# A minibinder for a DUF4258 domain-containing protein

A histidine sits near the start of a helix in the target, a DUF4258 domain-containing protein from Candidatus Roizmanbacteria. Its ring offers both a flat face and hydrogen-bonding nitrogens, in a site rich in lysine and arginine.

Target sequence: MKYVFTKHAKERMRLRKVSKDKVVDTIKNYESKALDDETENKIAFYKIWEKEQVLKVVTAQDRDKIRIITVHPISIKRLKNIKNLIEIK

Starting binder, 90 residues: QITLKKLKKEFYKIVKKKKKSIKDVKKLLKKSEKFQKKSKKEYEKKVAKNPDLEYEKEDFMDDLEDLVDSIFDLLYELQGGKGYEEVEYQ

Folding the sequences together gives this model.
């Protein structure tokens, strides 16, 4: 699988100390995801990251590639307020 | 008055256009980033006075950041997808 890291996404990753390996792990082994009905092919992937935090990775599906739009470490309590959340468990 | 709802409407109007203006996207990005900085400061003051607003702040600021990031991504596409790294994983 090919992953595209834009300049903007890499700046967010550097600022938030998120490695490429962690991004790919979150996309492959997500615990939940959310589809954005208003923006085509955008998927946010969520996986427990650190104490009380979930890593949110926002992607665009682009044929045979996954483009990384941004990464957010967020509070785990935020998951219950996420629209269209699909849990894999 | 600028609101997150109005900024989202402006964004989706641009997305739906047959021909998209880089100038319009850059203008919206600057406007949205200014609003983001202002909103963060305002919410920090509100939460300091009422910690029960922490979840409202987090929801709002996360939604606003998603918008800002989407505007960046649209700009990236309109400028020919320059400045990216492609990595293959098994």
């Amino acid at each position: 699988m090919k992953y595209v890291f834009t300049k903007h996404a890499k700046e967010r990753m550097r600022l938030r100390k998120v490695s490429k390996d962690k991004v790919v792990d979150t996309i492959k082994n997500y615990e939940s995801k959310a589809l954005d009905d208003e923006t085509e092919n955008k998927i946010a992937f969520y996986k427990i990251w650190e104490k009380e935090q979930v890593l949110k990775v926002v992607t665009a599906q682009d044929r045979d590639k996954i483009r990384i739009i941004t990464v957010h470490p967020i509070s785990i309590k935020r998951l219950k307020n996420i629209k269209n959340l699909i849990e894999i468990k | 008055q600028i609101t997150l709802k109005k900024l989202k409407k402006e964004f989706y109007k641009i997305v739906k256009k047959k021909k998209k203006s880089i100038k319009d996207v850059k203008k919206l990005l600057k406007k949205s980033e200014k609003f983001q900085k202002k909103s963060k400061k305002e919410y920090e003051k509100k939460v300091a006075k009422n910690p029960d607003l922490e979840y409202e702040k987090e929801d709002f600021m996360d939604d606003l950041e998603d918008l800002v990031d989407s505007i960046f991504d649209l700009l990236y596409e309109l400028q020919g997808g320059k400045g990216y790294e492609e990595v293959e994983y098994q």

That histidine is His8. The binder lays its third helix across it and pairs its C-terminal strand with target residues Met1 to Phe5. Every structure and binding effect described here is predicted by computation, not measured. Swaps always refer to the binder, and each mutant is built on the best design so far.

## Val68Glu and Glu85Trp

The prediction for Val68Glu with Glu85Trp is much weaker binding than the starting design. In the binder's strand, Glu85 makes a backbone hydrogen bond with target Phe5 and salt bridges with Lys10 and Lys20. Tryptophan gives these up to lie against target Val4 and Arg67. Helix position 68 loses only a glancing touch on target Arg12, so the strand swap seems the likelier cause.

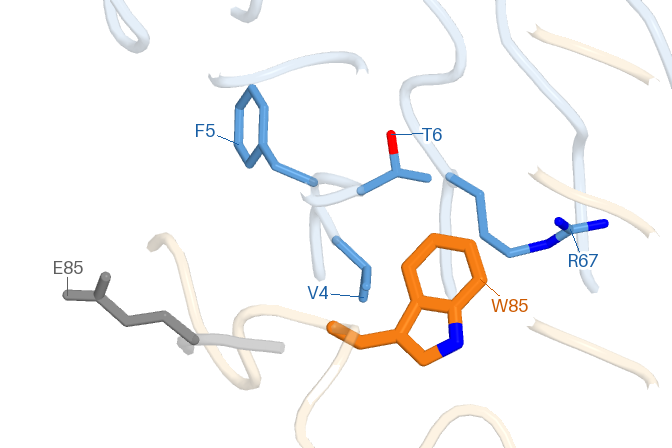
Glu85Trp near target Val4, Phe5 and Arg67, with the old binder laid onto the new pose, the old side chain gray, the new one orange and target residues blue. These views use one predicted model apiece and draw its polar contacts as dashes; the text counts only contacts that most of the models share.

## Tyr12Phe and Tyr89Thr

According to the prediction, this mutant binds worse than the starting design. In the first helix, Phe12 lacks the hydroxyl for a hydrogen bond to target Glu38 and rests on Thr39 instead. In the strand, Thr89 keeps the backbone pairing with target Met1 and the contacts with Tyr3 and Val24, but loses the hydrogen bond to Asp21. Either missing bond may matter, as may binder Glu77's lost salt bridge with target Arg67.

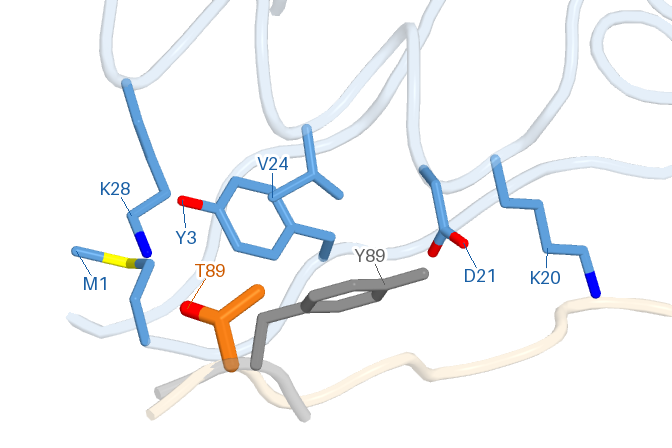
Tyr89Thr beside target Met1, Tyr3, Asp21 and Val24.

## Glu65Trp, Tyr76His and Glu85Gln

With these three swaps, modelled affinity falls sharply. In the starting helix, Glu65 pairs with target Arg16 and hydrogen-bonds to His72, while binder Tyr76 rests on target Thr6 and Arg67. The mutant cannot be placed reliably on the target, so its contacts are unknown. Removing two acids that face basic residues is a plausible cause.

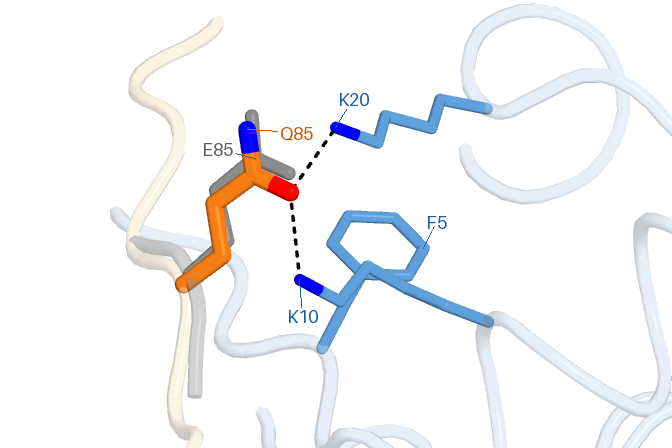
Glu85Gln with target Phe5, Lys10 and Lys20.

## Asp62Gly, Glu65Lys and Glu85Asn

When these swaps are combined, affinity is expected to drop steeply. Helix residue Asp62 originally bridges target Lys56 and Arg78, and glycine both removes that charge and tends to loosen a helix. Lys65 puts a positive charge where an acid met target Arg16. No dependable bound structure emerges, so these explanations rest on chemistry alone.

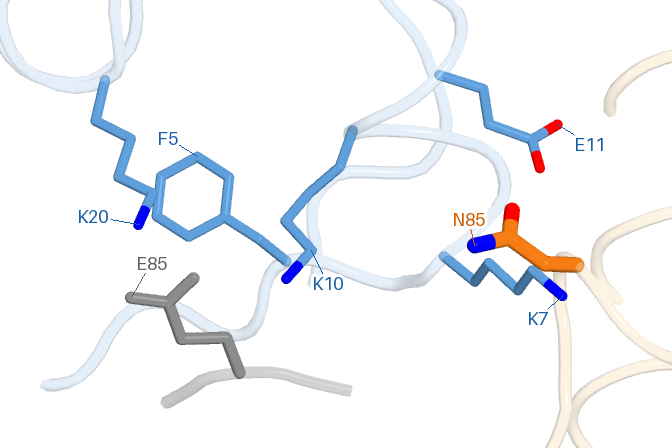
Glu85Asn laid onto the earlier design's pose, near target Phe5, Lys10 and Lys20.

## Tyr55Pro, Glu65Asp and Glu85Tyr

This trio is expected to weaken the complex. Proline, a poor helix former, loses Tyr55's hold on target Lys77. The shorter Asp65 retains the salt bridge with target Arg16 but not the hydrogen bond to His72. Tyr85 trades its backbone pairing and both salt bridges for contact with target Lys7. Any of these losses could contribute.

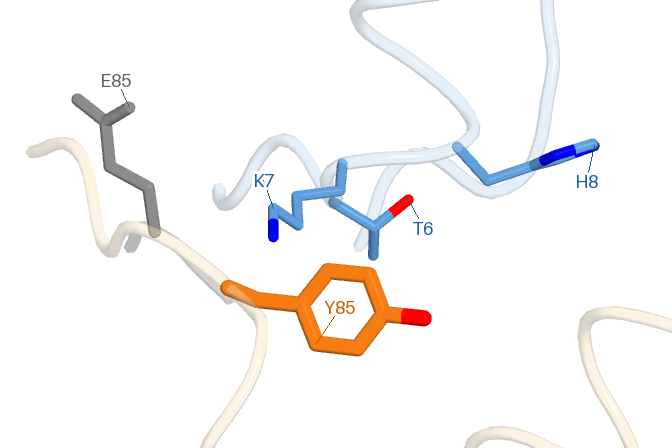
Glu85Tyr near target Thr6, Lys7 and His8, with the old binder laid onto the new pose.

## Glu85Tyr alone

Compared with the starting design, the binder carrying only Glu85Tyr shows a loss of predicted affinity. The tyrosine merely grazes target Val4 and Phe5, and the backbone bond and lysine salt bridges are gone. Here the effect belongs to one position, and it suggests that a neutral ring cannot replace a carboxylate between target Lys10 and Lys20.

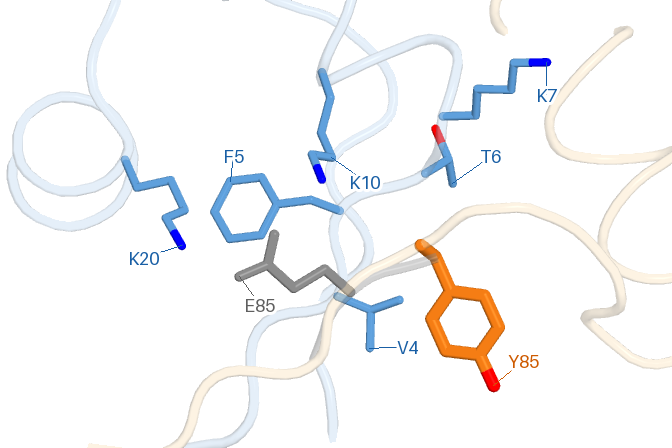
Glu85Tyr among target Val4, Phe5, Lys10 and Lys20.

## Asp73Glu, Tyr76Phe and Glu85Thr

The computed verdict on this mutant is reduced binding. On the helix, Glu73 leaves target Arg67 and Ile69 for Thr6, and Phe76 finds no lasting partner. Thr85 preserves the backbone bond to target Phe5 and hydrogen-bonds to Lys10, but cannot form salt bridges. Lost charge pairing in both helix and strand may explain the result.

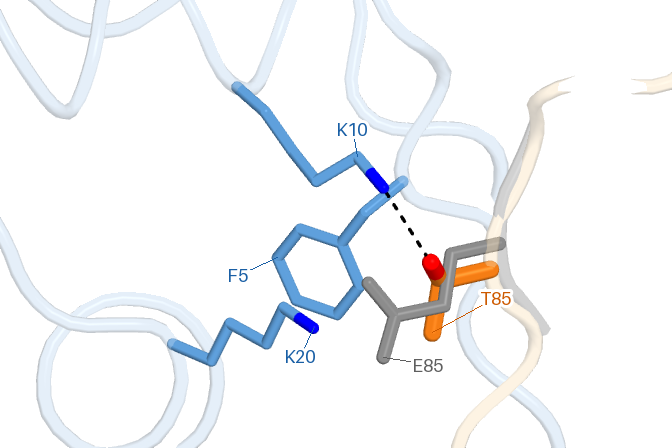
Glu85Thr with target Phe5, Lys10 and Lys20.

## Glu58Pro and Tyr89Glu

In the prediction, this mutant binds far worse than the starting design, which remains the best so far. Pro58 loses contact with target Arg78 and may distort the third helix. Glu89 only brushes target Met1, Tyr3 and Val24, where tyrosine made a backbone bond and nestled against the side chains. An acid probably suits this partly nonpolar patch beside target Asp21 poorly.

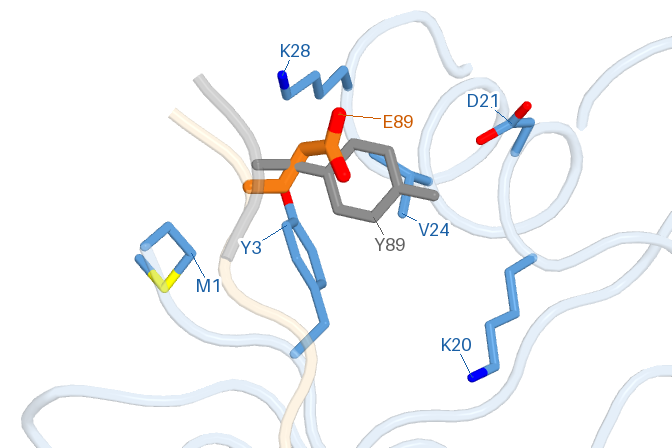
Tyr89Glu beside target Met1, Tyr3, Asp21 and Val24.

## Phe72Tyr and Glu77Thr

With these two helix swaps, predicted affinity rises. Tyr72 lies against target His8 as phenylalanine did, while Thr77 gives up a salt bridge and scarcely reaches target Arg67. The contacts do not explain the gain, and neither swap can be credited alone. Both are carried forward in the new best design so far.

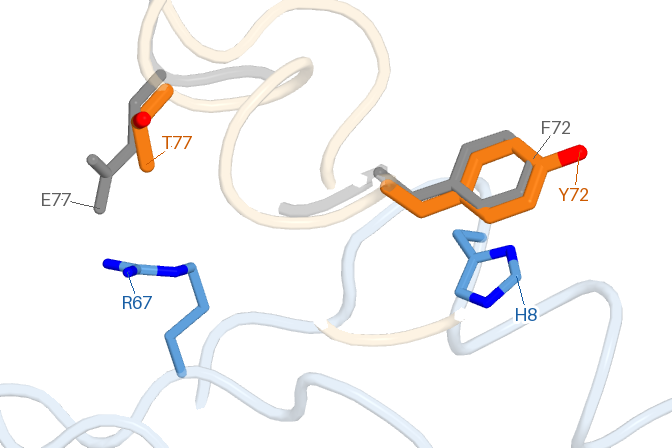
Phe72Tyr and Glu77Thr with target His8 and Arg67.

## Asp73Asn, Glu86Arg and Glu88Asp

Given these swaps, affinity is expected to decrease greatly. Asn73 neutralizes the helix acid that pairs with target Arg67. In the strand, Arg86 reverses the charge facing target Lys65, and Asp88 shortens a side chain resting on target Lys2. A poorer charge match is a reasonable inference, though the mutant's placement is too uncertain to confirm it.

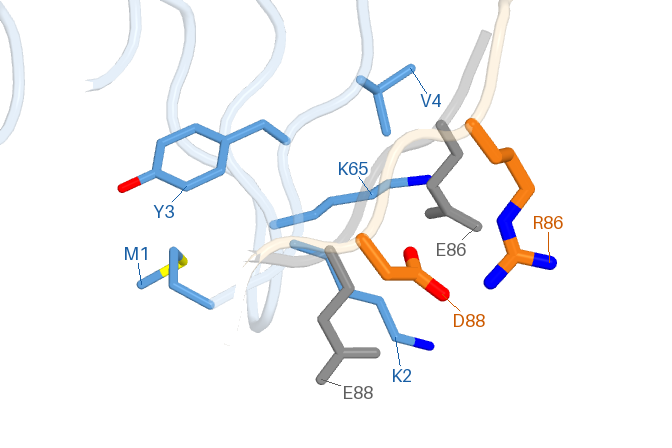
Glu86Arg and Glu88Asp near target Lys2, Val4 and Lys65.

## Tyr55Asp, Asp66Glu and Tyr84Met

These swaps are expected to strengthen the complex. On the helix, Asp55 replaces tyrosine's contacts at target Lys77 and Asn81 with a salt bridge to Lys77. The longer Glu66 reaches target Lys42 and Val58 as well as Lys56, although it nears the like-charged Asp36. In the loop, flexible Met84 touches target Val4, Thr6 and Arg67, where tyrosine met only Val4. Any of the three may help, and all are kept.

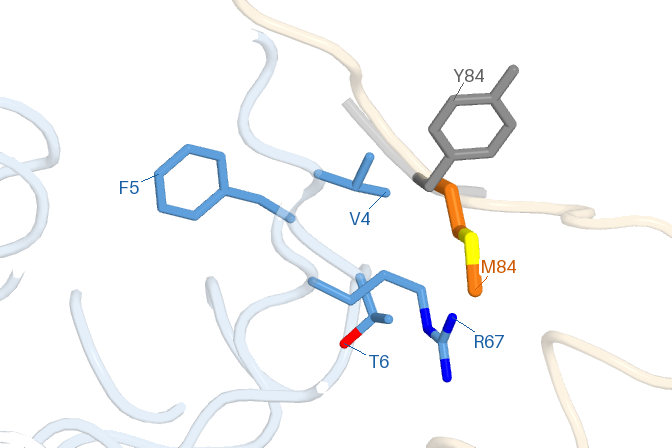
Tyr84Met with target Val4, Thr6 and Arg67.

## Asp62Glu and Glu85Lys

Relative to the best design so far, this mutant loses modelled affinity. Glu62 keeps the salt bridge with target Arg78 while shifting its packing to His72. Lys85 retains the backbone bond to target Phe5, but loses both salt bridges and brings a positive charge near Lys20. That reversal seems the likelier cause, in keeping with the other swaps at position 85.

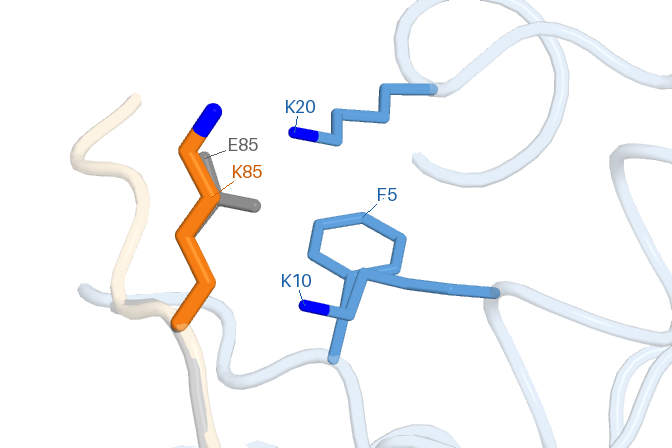
Glu85Lys with target Phe5, Lys10 and Lys20.

## Tyr76Glu

The prediction for Tyr76Glu is enhanced binding. Tyrosine leans on target Thr6 and His8, whereas glutamate lies along Thr6 and Lys7 and hydrogen-bonds to the backbone of Lys7 and His8. These two residues begin a target helix, where free backbone NH groups and a partial positive charge typically welcome a carboxylate. Such capping probably explains the gain, and the swap is carried forward.

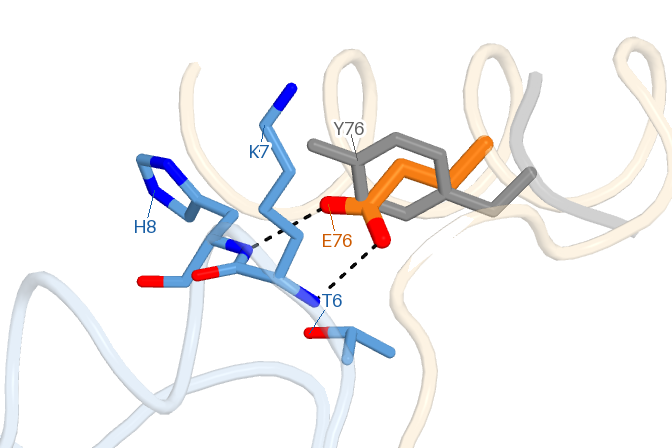
Tyr76Glu with target Thr6, Lys7 and His8.

## Lys16Phe, Asp73Glu and Val87Arg

As modelled, this mutant binds far worse than the best design so far. Phe16, in the first helix, exchanges a salt bridge with target Glu38 for contact with Thr39. Glu73 this time preserves the contacts with target Arg67 and Ile69. Arg87 keeps its strand pairing with target Tyr3, but loses valine's packing against Phe5 and approaches the positive Lys20. Positions 16 and 87 are therefore the stronger suspects.

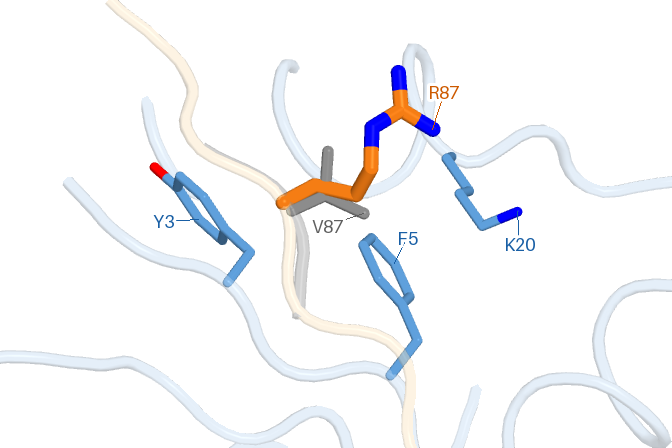
Val87Arg beside target Tyr3, Phe5 and Lys20.

## Asp59Leu, Met84Val and Glu86Lys

With this combination, computed affinity falls steeply. On the helix, Leu59 still touches target Asn81 but loses the hydrogen bond to it and the salt bridge with Arg78. The shorter Val84 no longer reaches target Arg67, and Lys86 forfeits the salt bridge with target Lys65. The penalty may be spread across helix, loop and strand.

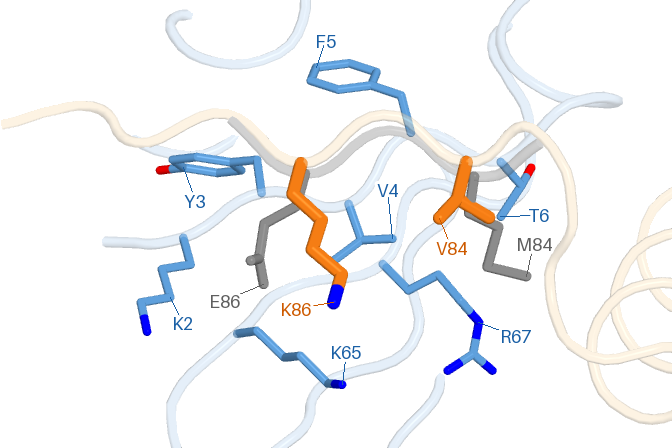
Met84Val and Glu86Lys near target Lys2, Val4, Thr6, Lys65 and Arg67.

## Asp59Gln

With Asp59Gln alone, affinity is predicted to decrease. Aspartate forms a salt bridge with target Arg78 and a hydrogen bond with Asn81, while glutamine manages only a hydrogen bond to Arg78. Farther away, binder Lys16 loses its salt bridge with target Glu38. The position appears to prefer a negative charge, which also fits the leucine mutant.

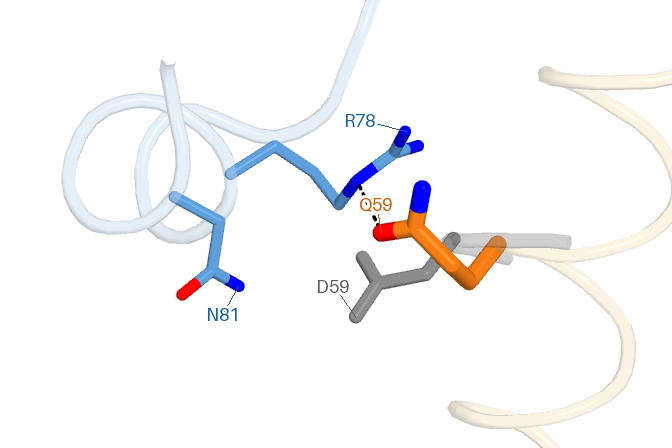
Asp59Gln with target Arg78 and Asn81.

## Asp69Tyr and Tyr72Lys

Against the best design so far, this mutant shows a large loss of predicted affinity. Helix residue Asp69 hydrogen-bonds to target His8 and Thr70 and forms a salt bridge with Arg12. Tyrosine touches the same residues but makes none of those bonds. Lys72 still lies on target His8, while adding positive charge to a basic region. Both the broken polar network and the added charge may count.

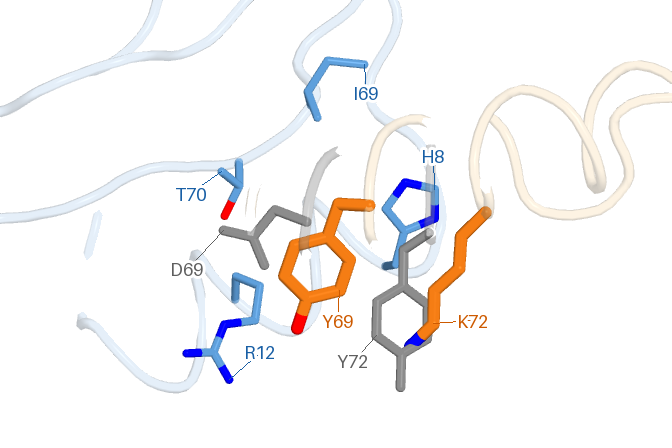
Asp69Tyr and Tyr72Lys around target His8, Arg12 and Thr70.

## What this target wants from a binder

The best design overall is the Tyr76Glu mutant, which also carries Tyr55Asp, Asp66Glu, Phe72Tyr, Glu77Thr and Tyr84Met. It is predicted to bind far better than the starting design, through a confidently modelled interface.

Final sequence: QITLKKLKKEFYKIVKKKKKSIKDVKKLLKKSEKFQKKSKKEYEKKVAKNPDLEDEKEDFMDDLEELVDSIYDLLETLQGGKGMEEVEYQ

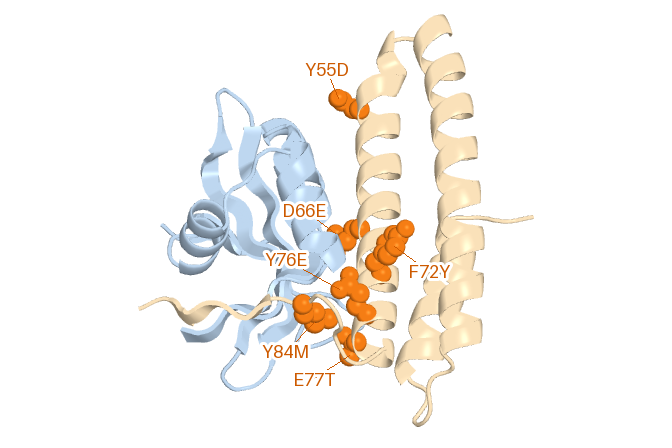
The final complex, with the target pale blue, the binder pale orange and side chains that differ from the start as orange spheres.

The predictions favor an acidic helix face matched to the target's basic surface. Binder Asp59 and Asp62 meet target Arg78, and binder Glu65, Glu66, Asp69 and Asp73 meet, in turn, target Arg16, the Lys42 and Lys56 pair, Arg12 and Arg67. Around target His8, the favored arrangement is a hydrogen-bonding acid at binder position 69, a ring at 72 and a glutamate at 76 to cap the target helix.

Along the binder's loop and strand, they favor backbone pairing supported by acids at 85 and 86, a long flexible side chain at 84, a nonpolar one at 87 and a tyrosine at 89. The evidence is most direct for Asp59, Glu76 and Glu85, whose positions are tested by single swaps. The other preferences are inferred from contacts and combined swaps.

The predictions generally disfavor neutralizing or reversing these acids, placing positive residues beside target lysines, putting proline or glycine in the contact helix, and adding bulk at the expense of salt bridges and backbone bonds.